# Designing a nanobody against a DUF4325 domain

The target is a DUF4325 domain-containing protein from Bacteroidota, and the sequence shown may be just one domain of it.

Target sequence: MIHLKVKDVIGTNLAVSTENGEKVYKEIEKNLNQGETVILDFYDISLIITAFLNAAIGSLFRDQKYTTKFLNENVLLKNIDSSDTQLFIEVINRAKEYFANKDFIDKNNQDSIYGKD

Starting nanobody (VHH): QVQLQESGGGLVQAGGSLKLSCTASGLASRLYMMGWFRQIARKKREFVASIIPKDGTTNYLDSVKGRFIISRDDAKNTLYLQMNSLKPEDTAVYYCAAKDSDEIPLNFDDMNYWGQGTQVTVSS

This is the structural model for those sequences.
């Protein structure tokens, strides 16, 4: 079991870039491939935005190297500020839904404005 | 080790109100998060509302925000869901659920303890 502090991985308390999200994604992937369970710790992170979370966590679903069950059992979140809870839920559920139902989602996206929010 | 028992379900007309209760027995003082989920017939269970007892933080499904109020009575180990302005689409079996760890899996539906469910039926 490996404890990853996001602040230490990205070197800042601002989780606001895709570049820094990708750093977190690569550290998660590295430890999962070594057979470790990962605790991803957001202690002392003062700002989180969608672009970061999609790159860090959404990418785990997008690359399809892992089942949703495996990710749920082996990636755990800790010290999420209460004000960010809905942001995490939305990003994770969207990532899970998109890749579980890709053909259906692609058809619906033809009929709607994409990228709002 | 924790047992959850819902009550307060029933039949109510659209626009009406209903208050659900969930009593936790066993060692309930260690719970990190409690919440309400619902299952509409033949569909997947969906998140409705949650509360973190430590700091009182709440979260709501967007479609119930402003109509439903989650609350907790620590002395009675009882969780409540006040449901106002009920709509026919709120018809479901409502489940109380709890989690005993602050290490949150990516799937928020992965709760440690579940109640038996209580039926809420909203007539048009």
């Amino acid at each position: 079991m490996i404890h990853l502090k996001v602040k230490d991985v990205i070197g800042t308390n601002l989780a606001v870039s895709t570049e820094n999200g990708e750093k977190v994604y690569k550290e998660i992937e590295k430890n999962l491939n070594q057979g470790e369970t990962v605790i991803l710790d957001f202690y002392d992170i003062s700002l989180i935005i969608t672009a970061f979370l999609n790159a860090a966590i959404g990418s785990l679903f997008r690359d399809q190297k892992y089942t949703t069950k495996f990710l749920n059992e082996n990636v755990l979140l800790k010290n999420i500020d209460s004000s960010d809870t809905q942001l995490f839920i939305e990003v994770i559920n969207r990532a899970k839904e998109y890749f579980a139902n890709k053909d259906f989602i692609d058809k619906n996206n033809q009929d709607s404005i994409y990228g709002k929010d | 080790q924790v047992q959850l028992q819902e009550s307060g379900g029933g039949l109510v007309q659209a626009g009406g109100s209903l208050k659900l209760s969930c009593t936790a027995s066993g060692l309930a003082s260690r719970l990190y998060m409690m919440g309400w989920f619902r299952q509409i017939a033949r569909k997947k269970r969906e998140f409705v509302a949650s509360i973190i007892p430590k700091d009182g933080t709440t979260n709501y499904l967007d479609s119930v925000k402003g109509r439903f109020i989650i609350s907790r009575d620590d002395a009675k180990n009882t969780l409540y869901l006040q449901m106002n302005s009920l709509k026919p689409e709120d018809t479901a079996v409502y489940y109380c659920a709890a989690k005993d760890s602050d290490e949150i899996p990516l799937n928020f539906d992965d709760m440690n303890y579940w109640g038996q469910g209580t039926q809420v039926t909203v007539s048009s």

The target's site includes a strand (Val75 to Lys78), the loop after it, and helical residues such as Phe61, Asn72, Ser82, Ile89 and Lys96. Numbering runs sequentially along each chain, not by an antibody scheme.

All structures and binding changes here are computed by a structure prediction model, not measured. Each design mutates the incumbent, the best nanobody so far, and is compared with it.

## Design 1

Problem: Would swapping the starting nanobody for its CDR3 variant E103I, L106I, N107A improve predicted binding?

Solution: Yes, an improvement, and this becomes the incumbent. Ile103 keeps greasy target Leu76 without glutamate's charge, though it loses target Ile39. Ile106 stays among target Ile57, Phe61, Leu71, Val75 and Leu77, giving up Ile92 but adding a backbone hydrogen bond with Val75. Ala107 trades a hydrogen bond to target Lys96 for packing on Phe61, while binder Asp109 gains a salt bridge to that lysine. Nonpolar side chains plausibly suit this patch, but no single mutation can take the credit.

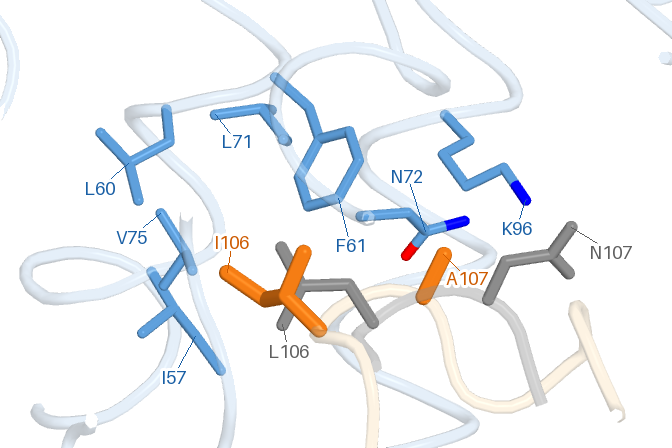
L106I and N107A near target Phe61, Asn72, Val75 and Lys96, with old side chains gray, new ones orange and target residues blue. Throughout, dashed lines are the polar contacts of just the one model drawn; only those that persist from model to model count as bonds in the text.

## Design 2

Problem: Is T57V in CDR2, together with K99Q in CDR3, predicted to help or harm binding?

Solution: It helps, and both mutations carry forward. Val57 rests on target Ser82 as threonine did, with a methyl replacing the hydroxyl. Position 99 has no steady target contact before or after. Binder Asn59 gains a hydrogen bond to target Gln86's backbone, and Asp109 takes over from Asp110 in bonding to target Asn72. Either mutation could be responsible.

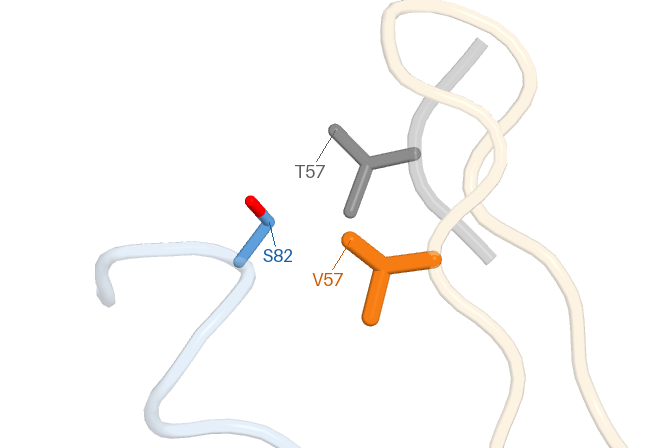
T57V beside target Ser82.

## Design 3

Problem: Does M111Y in CDR3 enhance modelled binding to the target?

Solution: Yes, greatly, making this the incumbent. Neither methionine nor tyrosine makes steady contact with the target, so contacts do not explain the gain. The aromatic ring may support CDR3's binding shape, but that is conjecture.

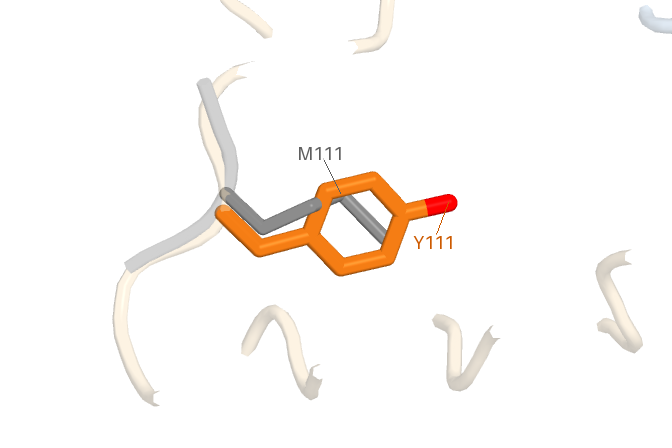
M111Y, with no target residue close enough to draw.

## Design 4

Problem: Would adopting I52V in CDR2 with I104L and F108Q in CDR3 improve predicted binding?

Solution: No, a large setback, and the pose shifts. The incumbent's Phe108 nestles among target Leu77, Ile80, Thr85, Phe88, Ile89 and Ile92, whereas polar Gln108 keeps only Leu77. The shorter Val52 loses target Thr85 and only grazes Ser82. Leu104 preserves the backbone hydrogen bond with target Leu77. Lost packing at 108, 52 or both is the likely cause.

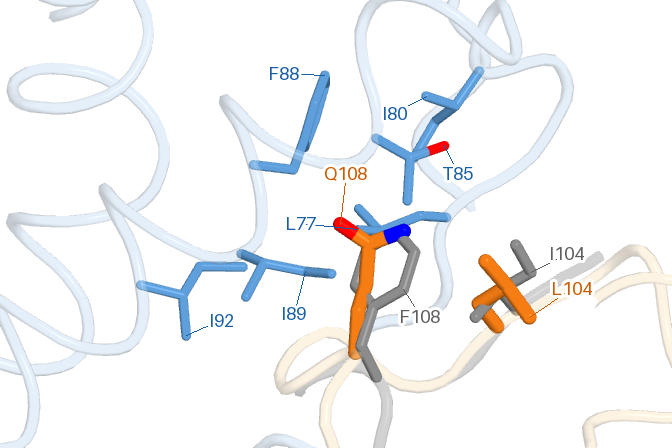
F108Q and I104L near target Leu77, Phe88, Ile89 and Ile92.

## Design 5

Problem: Do the CDR3 mutations F108Y and N112D help or harm predicted binding?

Solution: Neither, really, so the incumbent stays. Tyr108 loses target Ile80 but retains the other ring contacts, and position 112 has no steady target contact in either form. Binder Asp62 loses its salt bridge to target Arg94 at no evident cost.

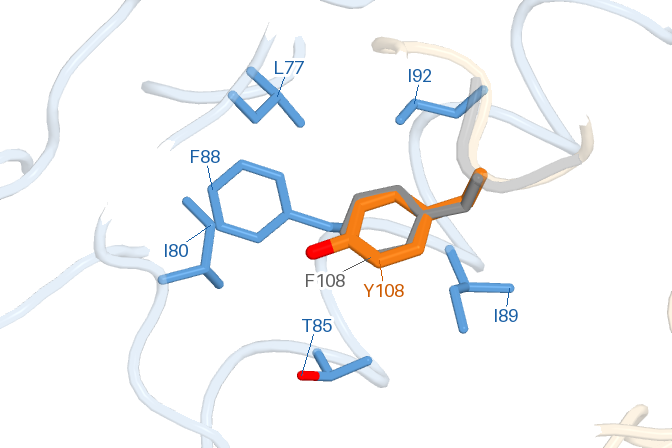
F108Y among target Leu77, Ile80, Phe88 and Ile89.

## Design 6

Problem: Does F108Y alone enhance predicted binding?

Solution: No, it is essentially unaltered. Tyrosine lets go of target Ile80 and Ile92 but still lies against Leu77, Thr85, Phe88 and Ile89. This hydrophobic surface seems to accept either ring, with no reward for the added hydroxyl.

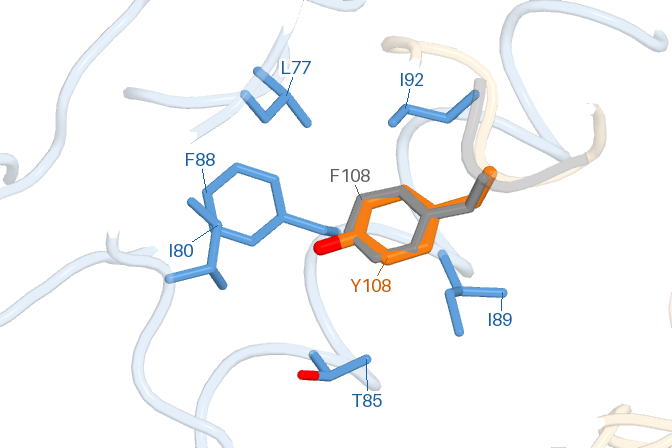
F108Y with target Thr85, Phe88, Ile89 and Ile92.

## Design 7

Problem: Would replacing the incumbent with its CDR2 variant V57L improve modelled binding?

Solution: No, a large setback. Leu57 keeps target Ser82 and also reaches Ser83, so an added contact need not be a benefit. The salt bridge from binder Asp62 to target Arg94 disappears, but it also does in Designs 5 and 6. Contacts leave the drop unexplained, though a longer side chain may fit poorly against these small polar residues.

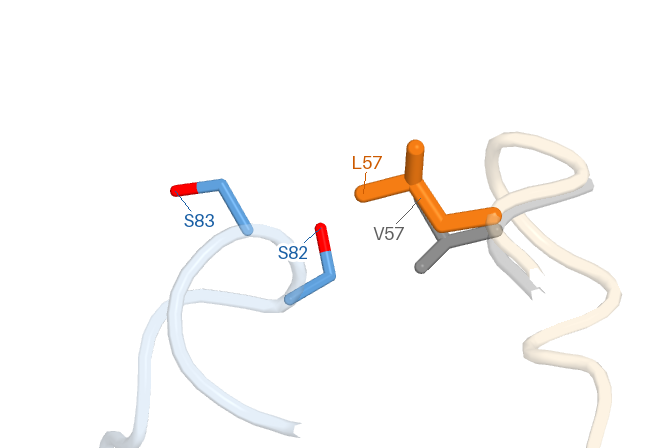
V57L beside target Ser82 and Ser83.

## Design 8

Problem: Is R30S in CDR1, paired with F108Y, expected to help or harm binding?

Solution: Neither, to any clear degree. Position 30 has no steady hold on the target as arginine or serine, and Tyr108 again keeps all of phenylalanine's partners except target Ile80.

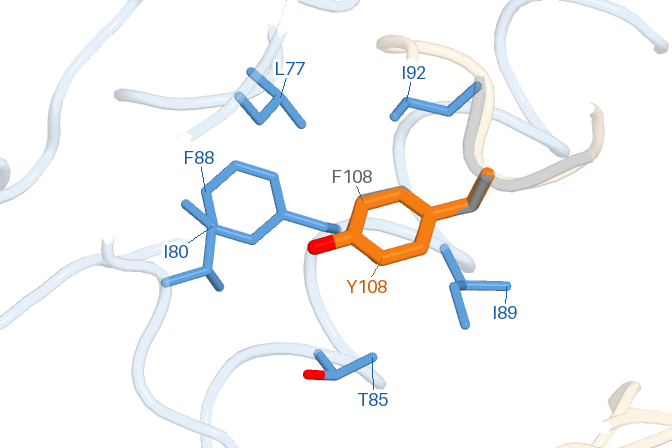
F108Y near target Leu77, Ile80, Thr85 and Phe88.

## Design 9

Problem: Does V57Q in CDR2, with P105S and I106D in CDR3, enhance predicted binding?

Solution: No, it sharply reduces it. The model cannot place this nanobody with confidence, so new contacts are unknown. In the incumbent, Val57 meets target Ser82, Pro105 lies on target Asn72 and Leu76, and Ile106 occupies the hydrophobic patch around target Phe61. Burying aspartate there would be costly, and losing proline could loosen the loop, but the effects cannot be separated.

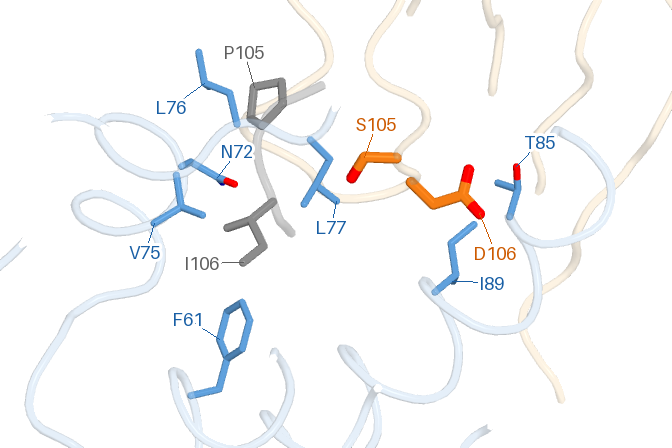
I106D and P105S, laid onto the incumbent's pose, near target Phe61, Asn72, Leu76 and Leu77.

## Design 10

Problem: Would taking on I52S in CDR2 along with F108Y improve predicted binding?

Solution: No, a large setback. Tyr108 packs as it does in Design 6, where it is neutral, which points to I52S. Isoleucine covers target Ser82 and Thr85, while serine just brushes Ser82, and binder Asn59 loses target Ile89. Position 52 apparently needs bulk to reach this helix.

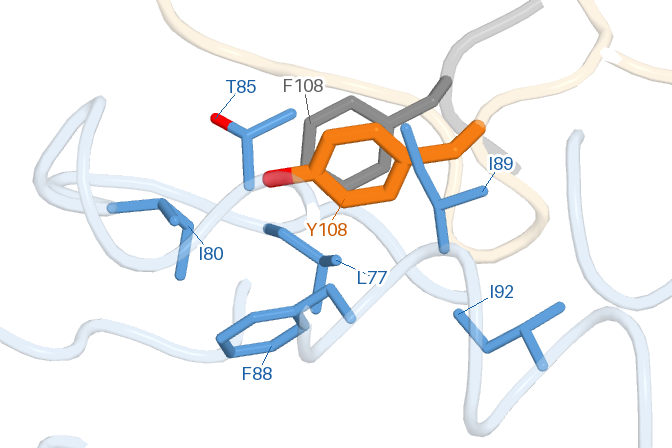
F108Y beside target Leu77, Thr85, Phe88 and Ile89.

## Design 11

Problem: Do Y32F in CDR1 and A107Y and D110Y in CDR3 together help or harm modelled binding?

Solution: They harm it badly, leaving no reliable binding arrangement. In the incumbent, Tyr32 only skims target Ile80, Ala107 tucks against target Phe61, and Asp110 rests on target Asn72. A large ring replacing alanine may crowd the interface, although no mutation is isolated here.

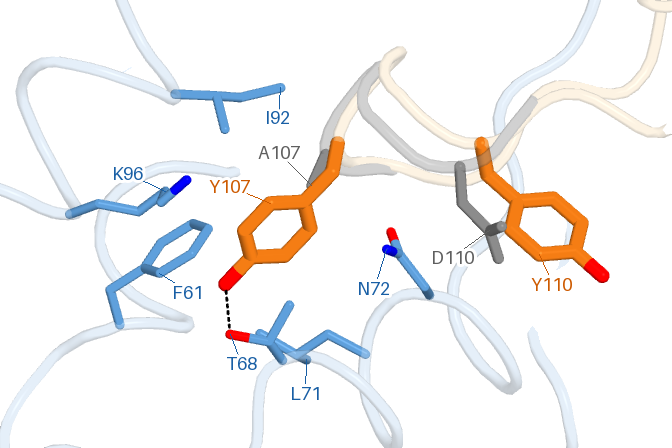
A107Y and D110Y near target Phe61, Thr68, Asn72 and Lys96.

## Design 12

Problem: Does R30S by itself enhance predicted binding?

Solution: No, it is about the same, and the incumbent stays. Neither side chain engages the target steadily, so arginine's length and charge appear dispensable at this CDR1 position.

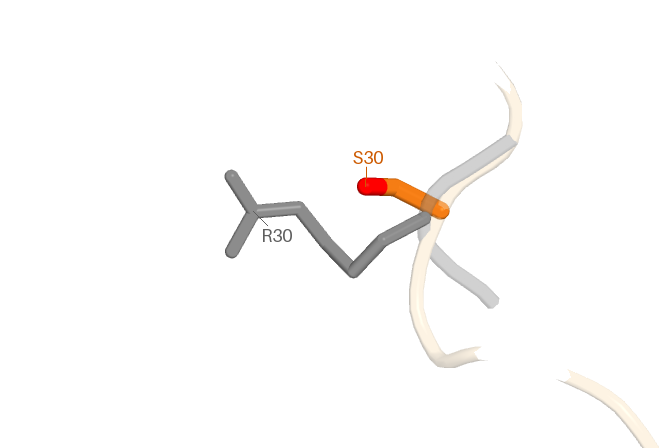
R30S, with no target residue near enough to show.

## Design 13

Problem: Would switching to the CDR3 variant I106P, A107D, D110Y improve expected binding?

Solution: No, a large setback. Pro106 keeps target Ile57, Phe61 and Leu77 but loses packing on Leu71 and Val75, along with backbone hydrogen bonds to Asn72 and Val75. Proline has no backbone NH to donate. Asp107 gives up target Phe61 while gaining a side-chain hydrogen bond to Asn72 and a salt bridge to Lys96, and Tyr110 still touches Asn72. Binder Asn59 and Tyr60 lose target Gln86. The new polar contacts apparently cannot offset these losses.

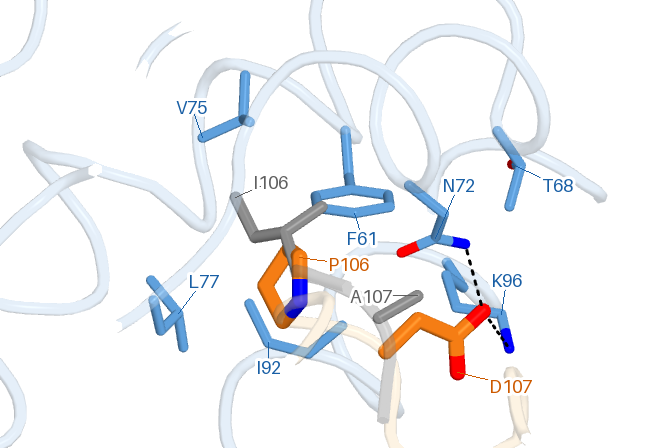
I106P and A107D near target Phe61, Asn72, Val75 and Lys96.

## Design 14

Problem: Is the CDR3 combination I104E, A107S, F108Y predicted to help or harm binding?

Solution: It harms it greatly, and no dependable pose emerges. Since F108Y alone is tolerated, suspicion falls on the other mutations. Glutamate might disturb the backbone pairing of Ile104 with target Leu77, or serine might suit target Phe61 less well than alanine does.

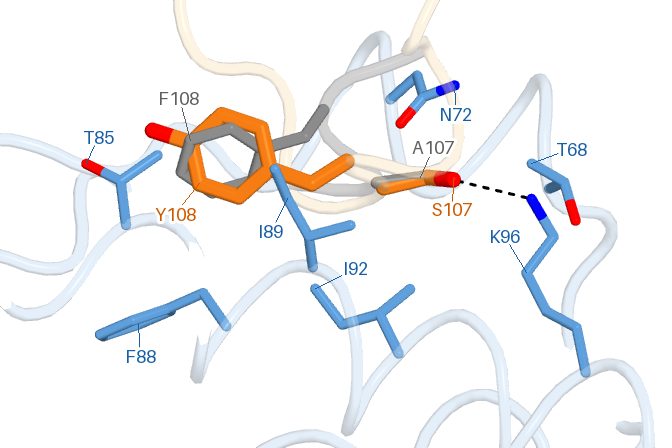
F108Y and A107S near target Asn72, Phe88, Ile92 and Lys96.

## Design 15

Problem: Do I103M and F108T in CDR3 enhance modelled binding?

Solution: No, they reduce it steeply, and the nanobody's placement becomes uncertain. The incumbent's Ile103 lies on target Leu76 and Lys78, and methionine is at least still nonpolar. Threonine is probably too small to replace the ring against target Phe88 and its neighbours. That fits Design 4, though neither design changes position 108 alone.

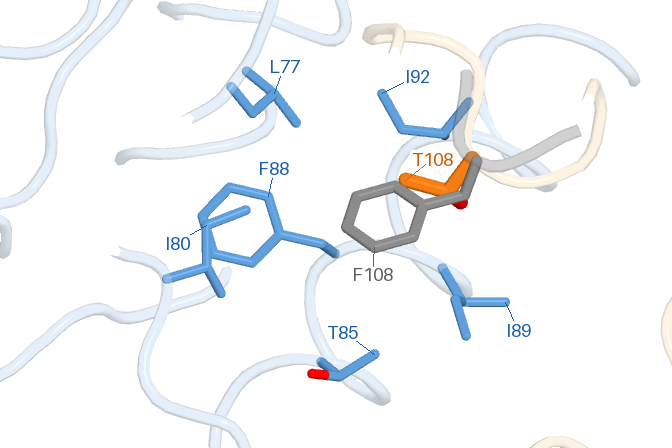
F108T among target Leu77, Phe88, Ile89 and Ile92.

## Design 16

Problem: Would exchanging the incumbent for V57Q in CDR2 with I103Q and D110Y in CDR3 improve predicted binding?

Solution: No, a setback, though a milder one. Gln57 still meets target Ser82, Gln103 keeps target Leu76 but loses Lys78, and Tyr110 hardly reaches target Asn72. Thinner packing along the strand may contribute, but the blame cannot be assigned.

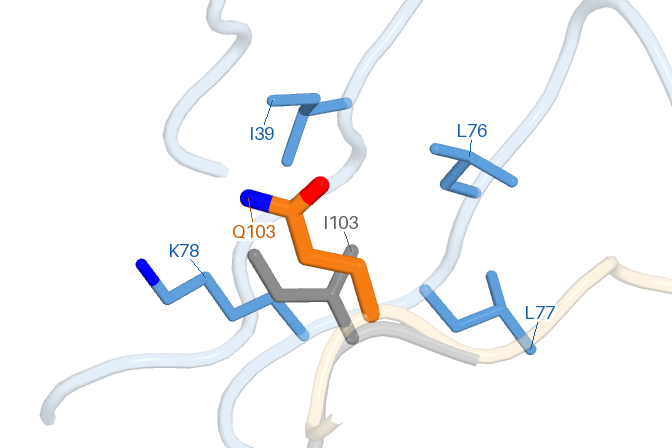
I103Q near target Ile39, Leu76, Leu77 and Lys78.

## Design 17

Problem: Do I106V, D109E and D110G in CDR3 help or harm predicted binding?

Solution: They harm it substantially. The smaller Val106 keeps its backbone bond with target Val75 but loses Ile57, Phe61 and the bond to Asn72. Glu109 retains the salt bridge to target Lys96 without aspartate's hydrogen bond to Asn72, and Gly110 has no steady contact. An underfilled hydrophobic patch and a lost hold on target Asn72 are both plausible causes.

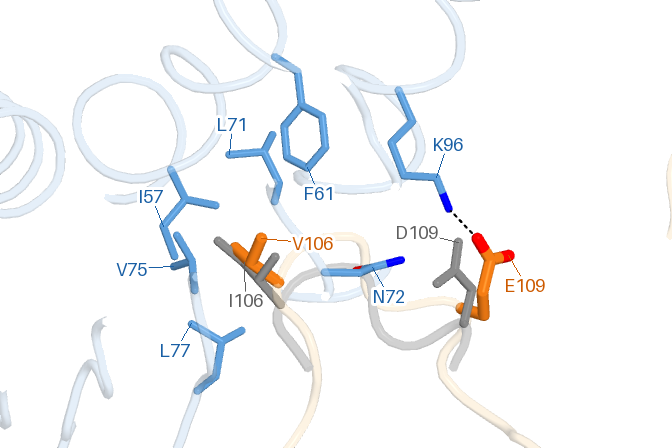
I106V and D109E near target Ile57, Phe61, Asn72 and Lys96.

## What this target wants from a binder

Design 3 is the best overall, with a confidently modelled interface and predicted binding far better than the start. It carries T57V, K99Q, E103I, L106I, N107A and M111Y.

Final nanobody: QVQLQESGGGLVQAGGSLKLSCTASGLASRLYMMGWFRQIARKKREFVASIIPKDGVTNYLDSVKGRFIISRDDAKNTLYLQMNSLKPEDTAVYYCAAQDSDIIPIAFDDYNYWGQGTQVTVSS

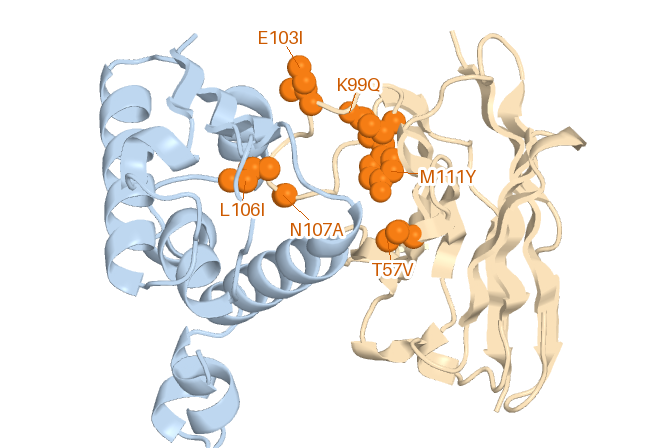
The final complex, with the target pale blue, the nanobody pale orange and side chains that differ from the start as orange spheres.

The predictions favor a hydrophobic CDR3 paired with the target's strand through the backbones of binder residues 104 and 106. They favor isoleucine at 106 against target Phe61 and its neighbours, and phenylalanine or tyrosine at 108 against target Phe88 and Ile89. Around these sit Ile103 on target Leu76, a small Ala107, and Asp109 linking target Asn72 and Lys96, although these preferences rest on combined mutations. Tyr111 is strongly favored despite having no steady target contact.

In CDR2, the predictions favor bulky Ile52 and compact Val57 over target Ser82, with Asn59 bonding to target Gln86. They disfavor shrinking position 52 or placing leucine at 57. Designs with a charged or smaller residue at 106, or no ring at 108, also fare far worse in the model, and new polar contacts do not appear to make up for lost packing and backbone pairing.